The target is a plasmid stabilization system protein from Alphaproteobacteria.

Target sequence: MPKPWRLTRQAERSLVEIARWTLETFGPRQAEAYEADLIARCAAIAAGEAPSQDCRRLIDPDLPEDLRFTRAGQHFIVFVEMPDQVVVVDVLHSRSDLPRRLASLGPRKDPEQH

Starting nanobody, numbered sequentially rather than by an antibody scheme: QLQLVETGGGLVKPGGSLRLSCVVSGFTVSGYSMAWVRQAPGKELEWVSDIQSELGDIYYADSVKGRFTISTDNAKNTLYLQMSSLKPEDTAVYYCARVDYDGYYPKFYWGQGTQVTVSS

Co-folded model of the target and the binder:
């Protein structure tokens, strides 16, 4: 059975930024189609039908252990798979500086403790 | 039933100001990213500005930064675009828009548009 899935507010904001760029570059029909492809990949992730990779291993060892990503077109869908749901935490261009863009998801260190 | 209705367009001289309004029904404006998108005659759509009120995130196109201000009034369920220092290049139909991610198919919802004409 596929898990339920959802977008965080940040992931929705990133989808709006993608829609803006795609609409200006290719027009509204292509923007809707590309956004639909991204959403379909989110559904495939939740259904266990999309291969994914470990962000800690391939991007930055300071990222959460359960953070994964999957390519969709020119973007990576970044998500956490929980026992009861999949949470899409961001959608980032595949050529972006992924460690920098994902840094806020890493462990927060108290400067007085280290 | 979702409705977005733009008003406030008109004819204005260069350097003038206008405030566009988008009255929204069928959803709460603060819960979604809302945008202003314009189309000049014979040209492609241009994304002017967007706002997500709950995140406090605002975007402006470089062509309008410092001249246009996007805002919402949640009590009136209304999106605004305050335009100042208007130029002939700002002449366009301005659309209020929302992108819906709640279904399997993201959908752009558009108002009917309001005409802004900047002319001497």
């Amino acid at each position: 059975m596929p898990k339920p899935w959802r977008l965080t507010r940040q992931a929705e904001r990133s989808l709006v930024e993608i829609a803006r760029w795609t609409l200006e570059t290719f027009g509204p029909r292509q923007a809707e189609a590309y956004e639909a492809d991204l959403i379909a990949r989110c559904a495939a992730i939740a259904a266990g039908e999309a291969p994914s990779q470990d962000c800690r291993r391939l991007i930055d060892p300071d990222l959460p252990e359960d953070l994964r990503f999957t390519r969709a077109g020119q973007h990576f869908i970044v998500f956490v798979e929980m026992p009861d749901q999949v949470v899409v935490v961001d959608v980032l261009h595949s050529r972006s500086d992924l460690p920098r863009r994902l840094a806020s998801l890493g462990p927060r260190k108290d400067p007085e403790q280290h | 039933q979702l409705q977005l209705v733009e008003t406030g367009g008109g004819l204005v001289k260069p350097g003038g100001s206008l405030r566009l309004s988008c009255v929204v029904s069928g959803f709460t404006v603060s819960g979604y990213s809302m945008a202003w998108v314009r189309q000049a005659p014979g040209k492609e759509l241009e994304w002017v500005s967007d706002i997500q009120s709950e995140l406090g995130d605002i975007y402006y196109a470089d062509s309008v930064k410092g001249r246009f201000t996007i805002s919402t009034d949640n009590a009136k369920n209304t999106l605004y675009l305050q335009m100042s220092s208007l130029k002939p290049e700002d002449t366009a139909v301005y659309y209020c828009a929302r992108v819906d991610y709640d279904g399997y198919y993201p959908k752009f919802y558009w108002g009917q548009g309001t005409q802004v004409t900047v002319s001497s």

All structures and binding effects here are model predictions, and experiments might show otherwise.

With Asp50Trp in CDR2 and Tyr101Ile in CDR3, the nanobody is predicted to bind the target far less avidly. In the starting design, Asp50 forms a salt bridge with target Arg20. Tyr101 lies against target Leu7, Leu15, Val16, Glu35 and Ile39, and hydrogen-bonds to Glu35 and the Leu15 backbone. The candidate cannot be placed reliably on the target. Losing either the charge or the phenol ring could be responsible, and the starting design remains the parent.

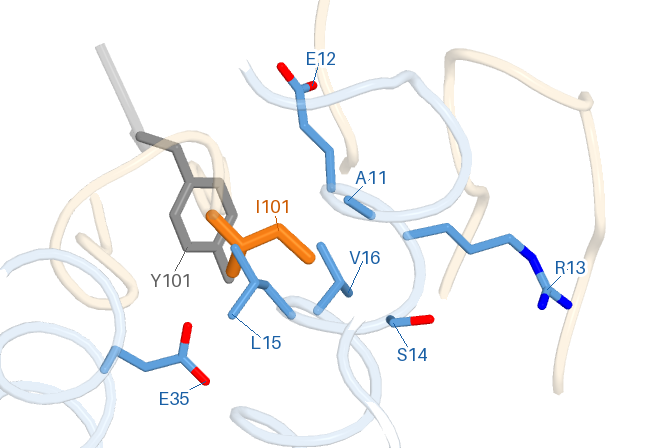
Tyr101Ile is overlaid on the parent's pose near target Leu15, Val16 and Glu35, with the old side chain gray, the new one orange and target residues blue. Here and below, any dashes link polar atoms that lie close in one sampled model; a bond that most other predictions lack is treated as absent in the text.

For Phe108Ser in CDR3, the modelled interface is much worse than the parent's. The phenyl ring normally rests on target Ala19, Leu23, Ala31 and Glu32, with a backbone hydrogen bond to Glu32. A small polar serine probably cannot cover this largely nonpolar patch, and no dependable binding arrangement emerges.

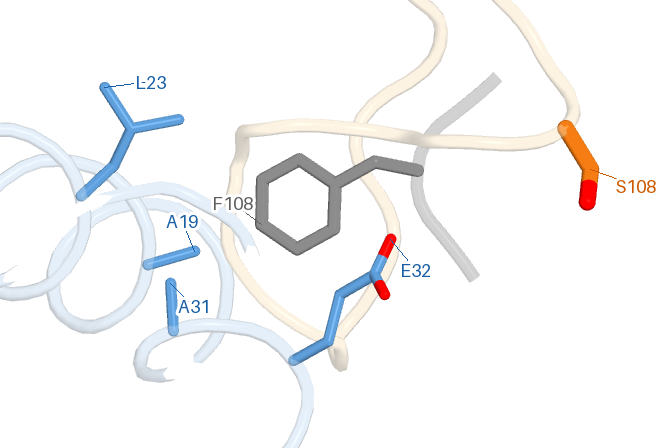
Phe108Ser is overlaid on the parent's pose beside target Ala19, Leu23, Ala31 and Glu32.

The CDR3 candidate Tyr105Gly with Phe108Ile shows a large loss in computed affinity. Binder Tyr105 only grazes target Ala36, so the well-packed Phe108 ring seems the greater sacrifice, although glycine could also loosen the loop. The candidate's position on the target is uncertain, and the two effects cannot be separated.

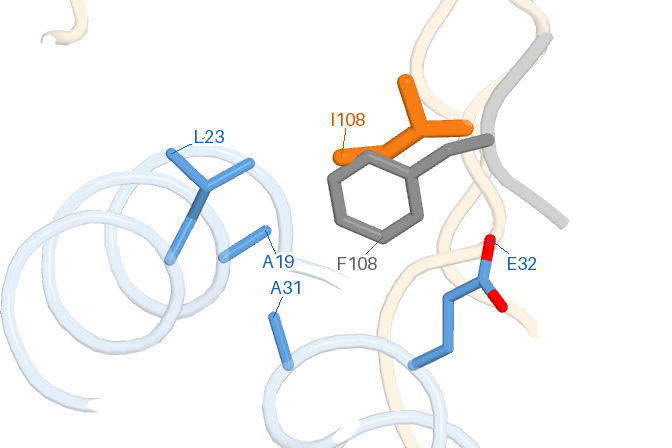
Phe108Ile is superimposed on the parent's pose with target Ala19, Leu23, Ala31 and Glu32.

The predicted result of Tyr101Phe with Tyr104Lys, both in CDR3, is improved binding. Lacking the hydroxyl, Phe101 makes neither of the tyrosine's hydrogen bonds and packs only against target Leu15 and Glu35. Tyr104 brushes target Ile39, whereas Lys104 has no lasting partner. Elsewhere, binder Ser33 leaves target Val16, binder Leu55 leaves target Arg13, and binder Glu54 loses its salt bridge to target Arg9. These contacts do not explain the gain, and neither substitution can be credited alone. Both are carried forward in the new parent.

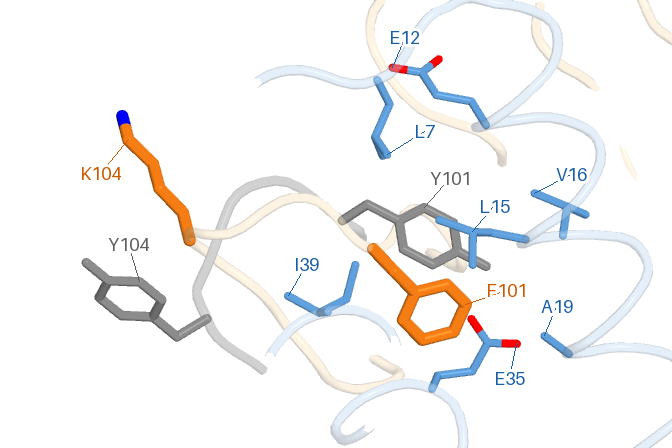
Tyr101Phe and Tyr104Lys are shown with target residues including Leu15, Glu35 and Ile39.

Given Leu55Asp in CDR2, predicted binding stays about level. Leu55 packs against target Arg9 and makes a backbone hydrogen bond to it. Aspartate keeps the packing, loses that bond and adds a salt bridge to target Arg13, against which binder Gln52 now packs in place of Asp57. The changes may simply offset one another, and the parent is retained.

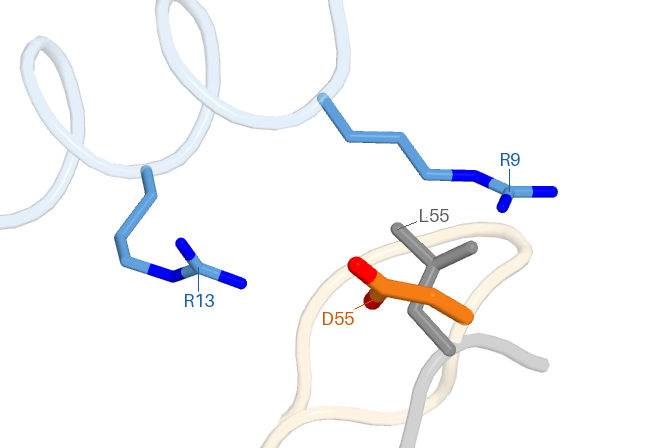
Leu55Asp is shown with target Arg9 and Arg13.

The candidate carrying Leu55Ile and Phe108Ile is expected to bind less tightly than the parent. Ile55 still lies against target Arg9 but lacks the backbone hydrogen bond. Ile108 holds none of the ring's contacts with target Ala19, Leu23, Ala31 and Glu32. This suggests that a branched aliphatic group is a poor substitute for a flat ring, though either substitution may contribute.

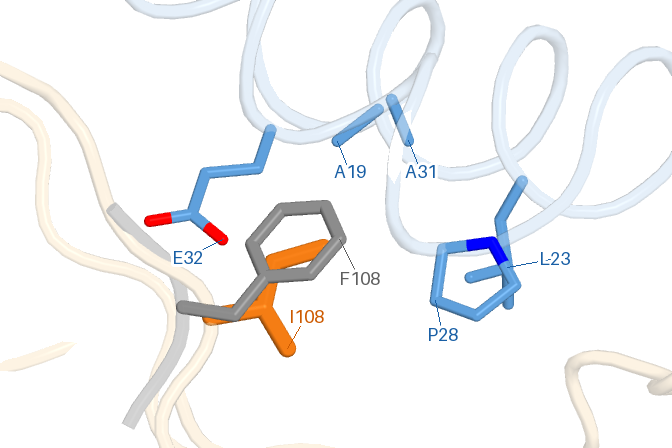
Phe108Ile is shown near target Ala19, Leu23, Pro28, Ala31 and Glu32.

With Phe108Met alone, the binder is expected to hold the target far less avidly. Methionine is hydrophobic but flexible, and it fails to settle on the patch that the ring covers. Binder Phe101 also loses its packing against target Glu35, so the ring at 108 may help position other parts of CDR3.

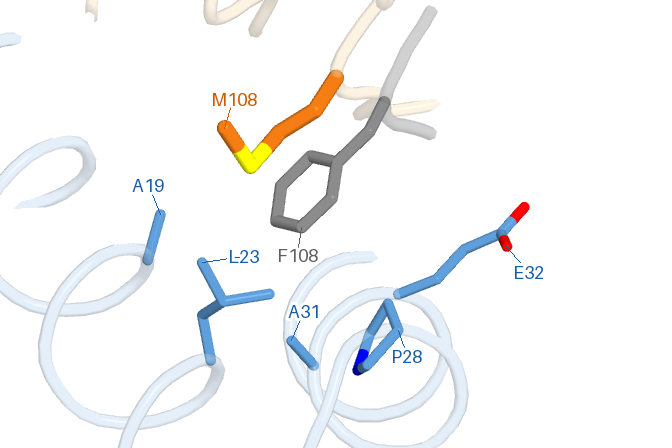
Phe108Met is shown near target Ala19, Leu23, Pro28, Ala31 and Glu32.

For Phe108Ala, the computed interface is worse than the parent's. The remaining methyl group makes no persistent target contact, which again points to the missing ring. The contacts do not clearly explain why alanine costs less than methionine, but the penalty evidently does not just follow side-chain size.

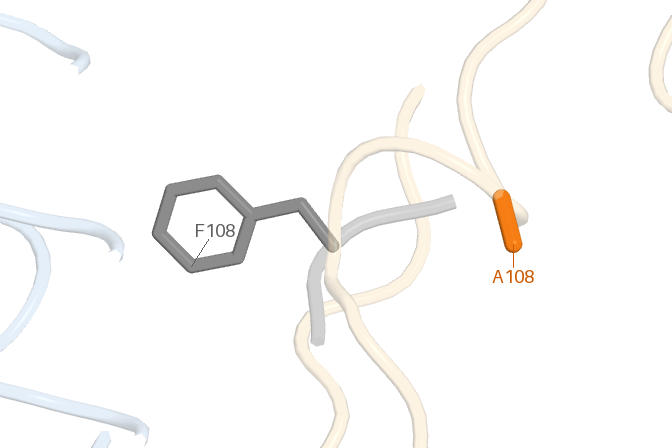
Phe108Ala is shown with the parent overlaid on the new pose and no target residue near enough to draw.

The Asp50Ser candidate shows a large loss in predicted affinity. Serine is small and polar but has no charge with which to continue the salt bridge to target Arg20, and the complex has no well-defined arrangement. Because this substitution comes alone, it suggests that the carboxylate itself matters.

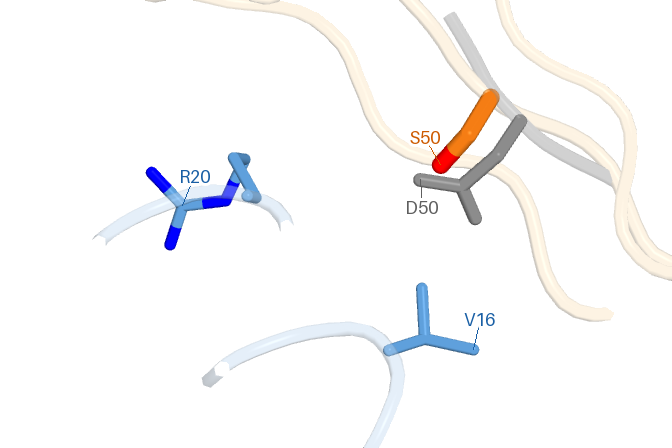
Asp50Ser is shown with target Val16 and Arg20.

The modelled result of Asp57Glu in CDR2 with Phe108Asn is much poorer binding. In the parent, Asp57 forms salt bridges with target Arg9 and Arg13 and packs against the latter. Glutamate keeps the charge on a longer arm, while asparagine offers a polar amide to the patch around target Ala19 and Leu23. No trustworthy placement results. The earlier single substitutions make loss of Phe108 a plausible cause, leaving the effect of Glu57 unknown.

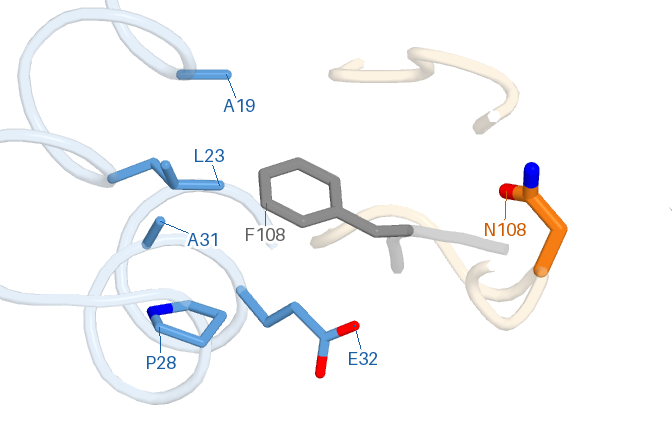
Phe108Asn is overlaid on the parent's pose beside target Ala19, Leu23, Pro28, Ala31 and Glu32.

Given Asp50Tyr, computed binding drops sharply. A bulky neutral ring replaces the acid that pairs with target Arg20, and the binder finds no reliable seat. Since small and large replacements both fare badly, the lost charge is a more consistent explanation than crowding.

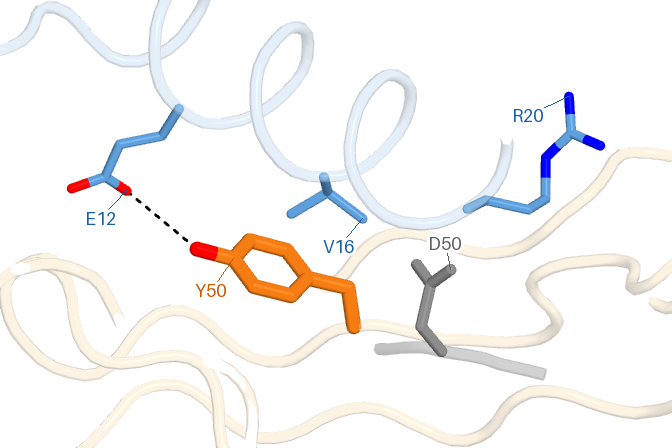
Asp50Tyr is shown with target Glu12, Val16 and Arg20.

The candidate with Gln52Leu in CDR2 is predicted to bind more tightly than the parent. Gln52 has no stable target contact, whereas leucine lies against Glu12, Arg13 and Val16 on a target helix. It probably suits the nonpolar surface formed by the valine and the hydrocarbon stems of the two charged residues. Binder Ser33 and the Ser53 backbone gain hydrogen bonds to target Glu12, and binder Asp50 now meets target Val16. Packing is lost between binder Asp57 and target Arg13, and between binder Phe101 and target Glu35. This candidate becomes the parent.

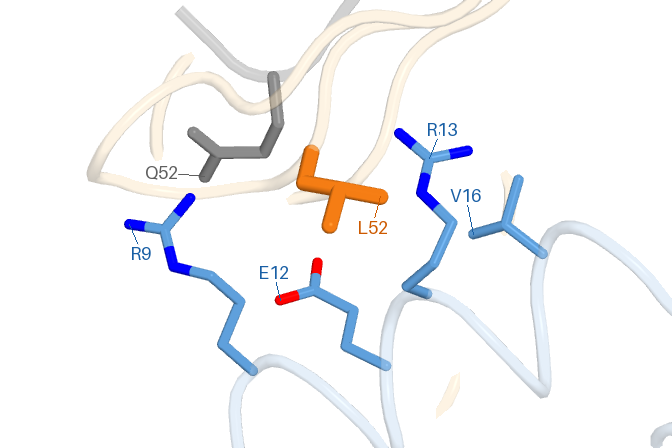
Gln52Leu is shown with target Arg9, Glu12, Arg13 and Val16.

With Gly56Ser and Tyr59Gly, both in CDR2, the modelled binder engages the target far less avidly. Gly56 only skims target Arg9, and serine makes no regular contact there. Removing the Tyr59 ring ends its packing against target Arg20. Aromatic rings pair well with arginine, so that loss is a plausible cause, but serine might also disturb a backbone shape that needs glycine.

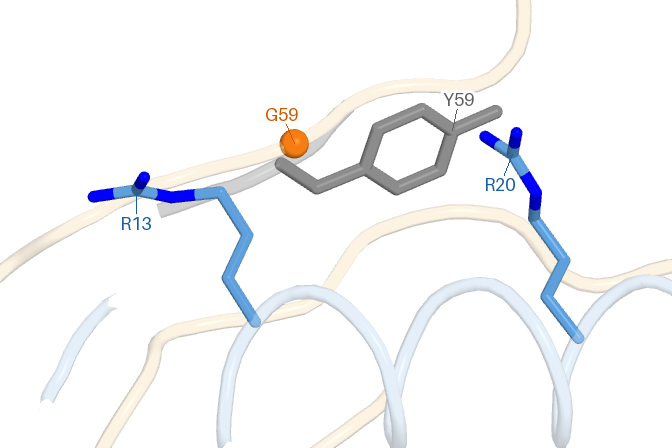
Tyr59Gly is shown with target Arg13 and Arg20.

For Leu52Asn with Phe108Leu, the predicted interface is much worse than the parent's. Asn52 retains only a glancing contact with target Glu12. Phe108 in this parent covers target Ala19, Ala31, Glu32 and Glu35, while Leu108 just reaches target Leu23. Binder Ser33 and Ser53 lose their hydrogen bonds to target Glu12, and binder Asp50 trades target Val16 for a salt bridge to Arg20. New packing of binder Val37 on target Leu23 and binder Asp57 on target Arg13 apparently cannot make up for two weakened sites.

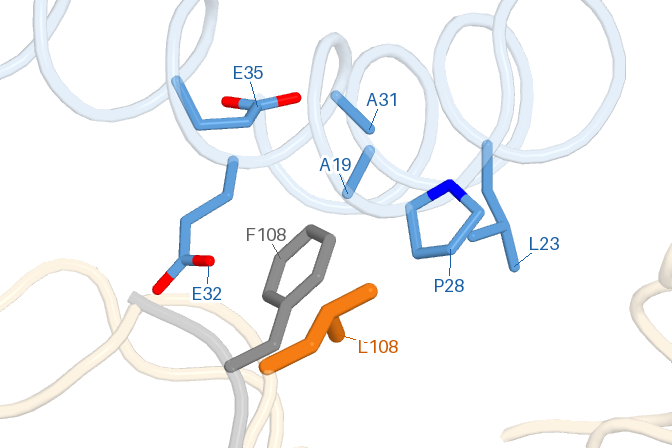
Phe108Leu is shown with target residues including Ala19, Leu23, Glu32 and Glu35.

The CDR3 candidate Asp102Ser shows a loss in computed affinity. The residue itself is peripheral, exchanging a faint contact with target Ile39 for one with target Leu7. Binder Phe101 shifts from target Leu7 to Glu35, and binder Asp50 from target Val16 to a salt bridge with Arg20. Binder Ser53 loses its backbone hydrogen bond to target Glu12. The cost may therefore be indirect, arising from how the loops sit.

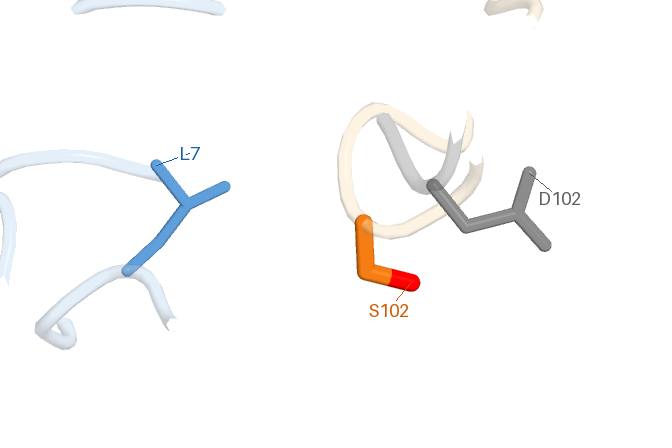
Asp102Ser is shown with target Leu7.

Pro106Gly in CDR3 leaves predicted binding essentially unaffected. Proline lightly touches target Glu32, and glycine lightly touches target Glu32 and Ala36. The rigid proline ring appears to add little in this parent, which is kept unchanged.

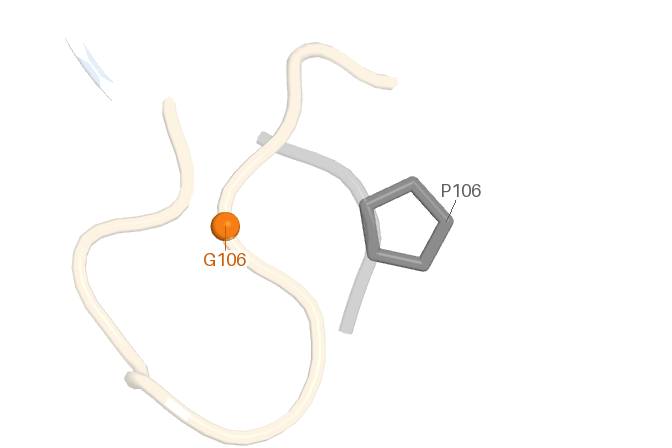
Pro106Gly is shown with the parent overlaid on the new pose and no target residue within drawing distance.

Given Phe108Glu, modelled binding falls steeply, and the binder cannot be positioned with confidence. The substitution removes the ring from target Ala19, Ala31, Glu32 and Glu35 and would bring a negative charge near the two glutamates. Repulsion may thus add to the loss of packing.

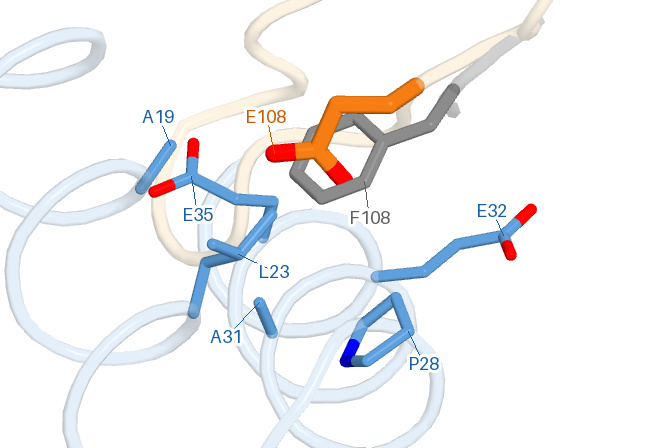
Phe108Glu is overlaid on the parent's pose near target residues including Ala19, Ala31, Glu32 and Glu35.

The candidate combining Leu55Gln in CDR2 and Tyr105Ser in CDR3 is computed to bind more tightly than the parent. Gln55 gives up the leucine's packing against target Arg9, and neither tyrosine nor serine at 105 keeps a regular hold on the target. Polar groups may suit these peripheral positions, but the contacts neither explain the gain nor assign it to one substitution. Both are kept.

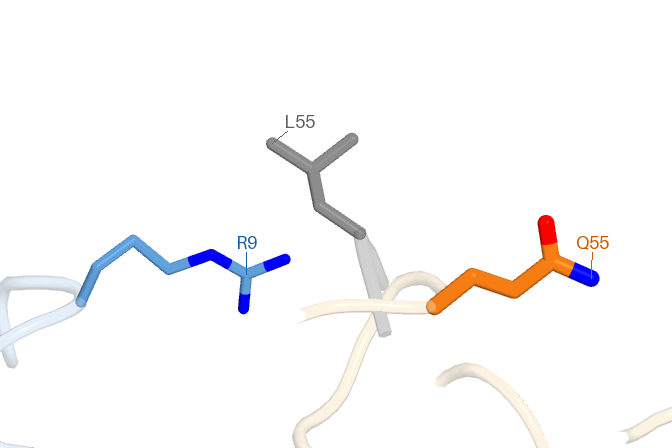
Leu55Gln is shown with target Arg9.

The best design overall carries Gln52Leu, Leu55Gln, Tyr101Phe, Tyr104Lys and Tyr105Ser. It is predicted to bind far better than the starting nanobody, and its interface is modelled with confidence.

Final sequence: QLQLVETGGGLVKPGGSLRLSCVVSGFTVSGYSMAWVRQAPGKELEWVSDILSEQGDIYYADSVKGRFTISTDNAKNTLYLQMSSLKPEDTAVYYCARVDFDGKSPKFYWGQGTQVTVSS

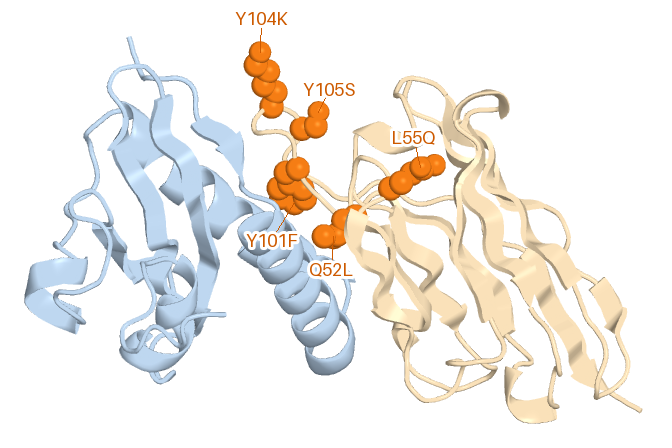
The whole final complex is shown with the target pale blue, the binder pale orange and the side chains that differ from the start as orange spheres.

The predictions favor a binder that covers the target's helical face with both CDR2 and CDR3. The clearest preference is for phenylalanine at binder position 108, which in the final complex lies on target Ala31, Glu32 and Glu35 and makes a backbone hydrogen bond to Glu32. Every candidate with a small, aliphatic, polar or acidic replacement fares worse. In CDR2, the predictions favor a nonpolar leucine at 52, against target Glu12, Arg13 and Val16. They also favor aspartate at 50, whose salt-bridge partner is target Arg20 at the start and Arg13 in the final design.

Aromatic rings at binder positions 59 and 101 have more tentative support, since both change only in paired substitutions. Tyr59 rests on target Arg20, and Phe101 ends up on target Glu35, Ala36 and Ile39. Binder Ser33 and Ser53 hydrogen-bond to target Glu12, and framework Leu45, Trp47 and Trp110 gather around target Leu23, although none of these is varied. The best design accommodates polar residues at 55, 104 and 105, and glycine at 106 is about neutral. The predictions argue against removing the ring at 108, neutralizing Asp50, combining Gly56Ser with Tyr59Gly, or assuming that a lightly contacting residue such as Asp102 is free to change.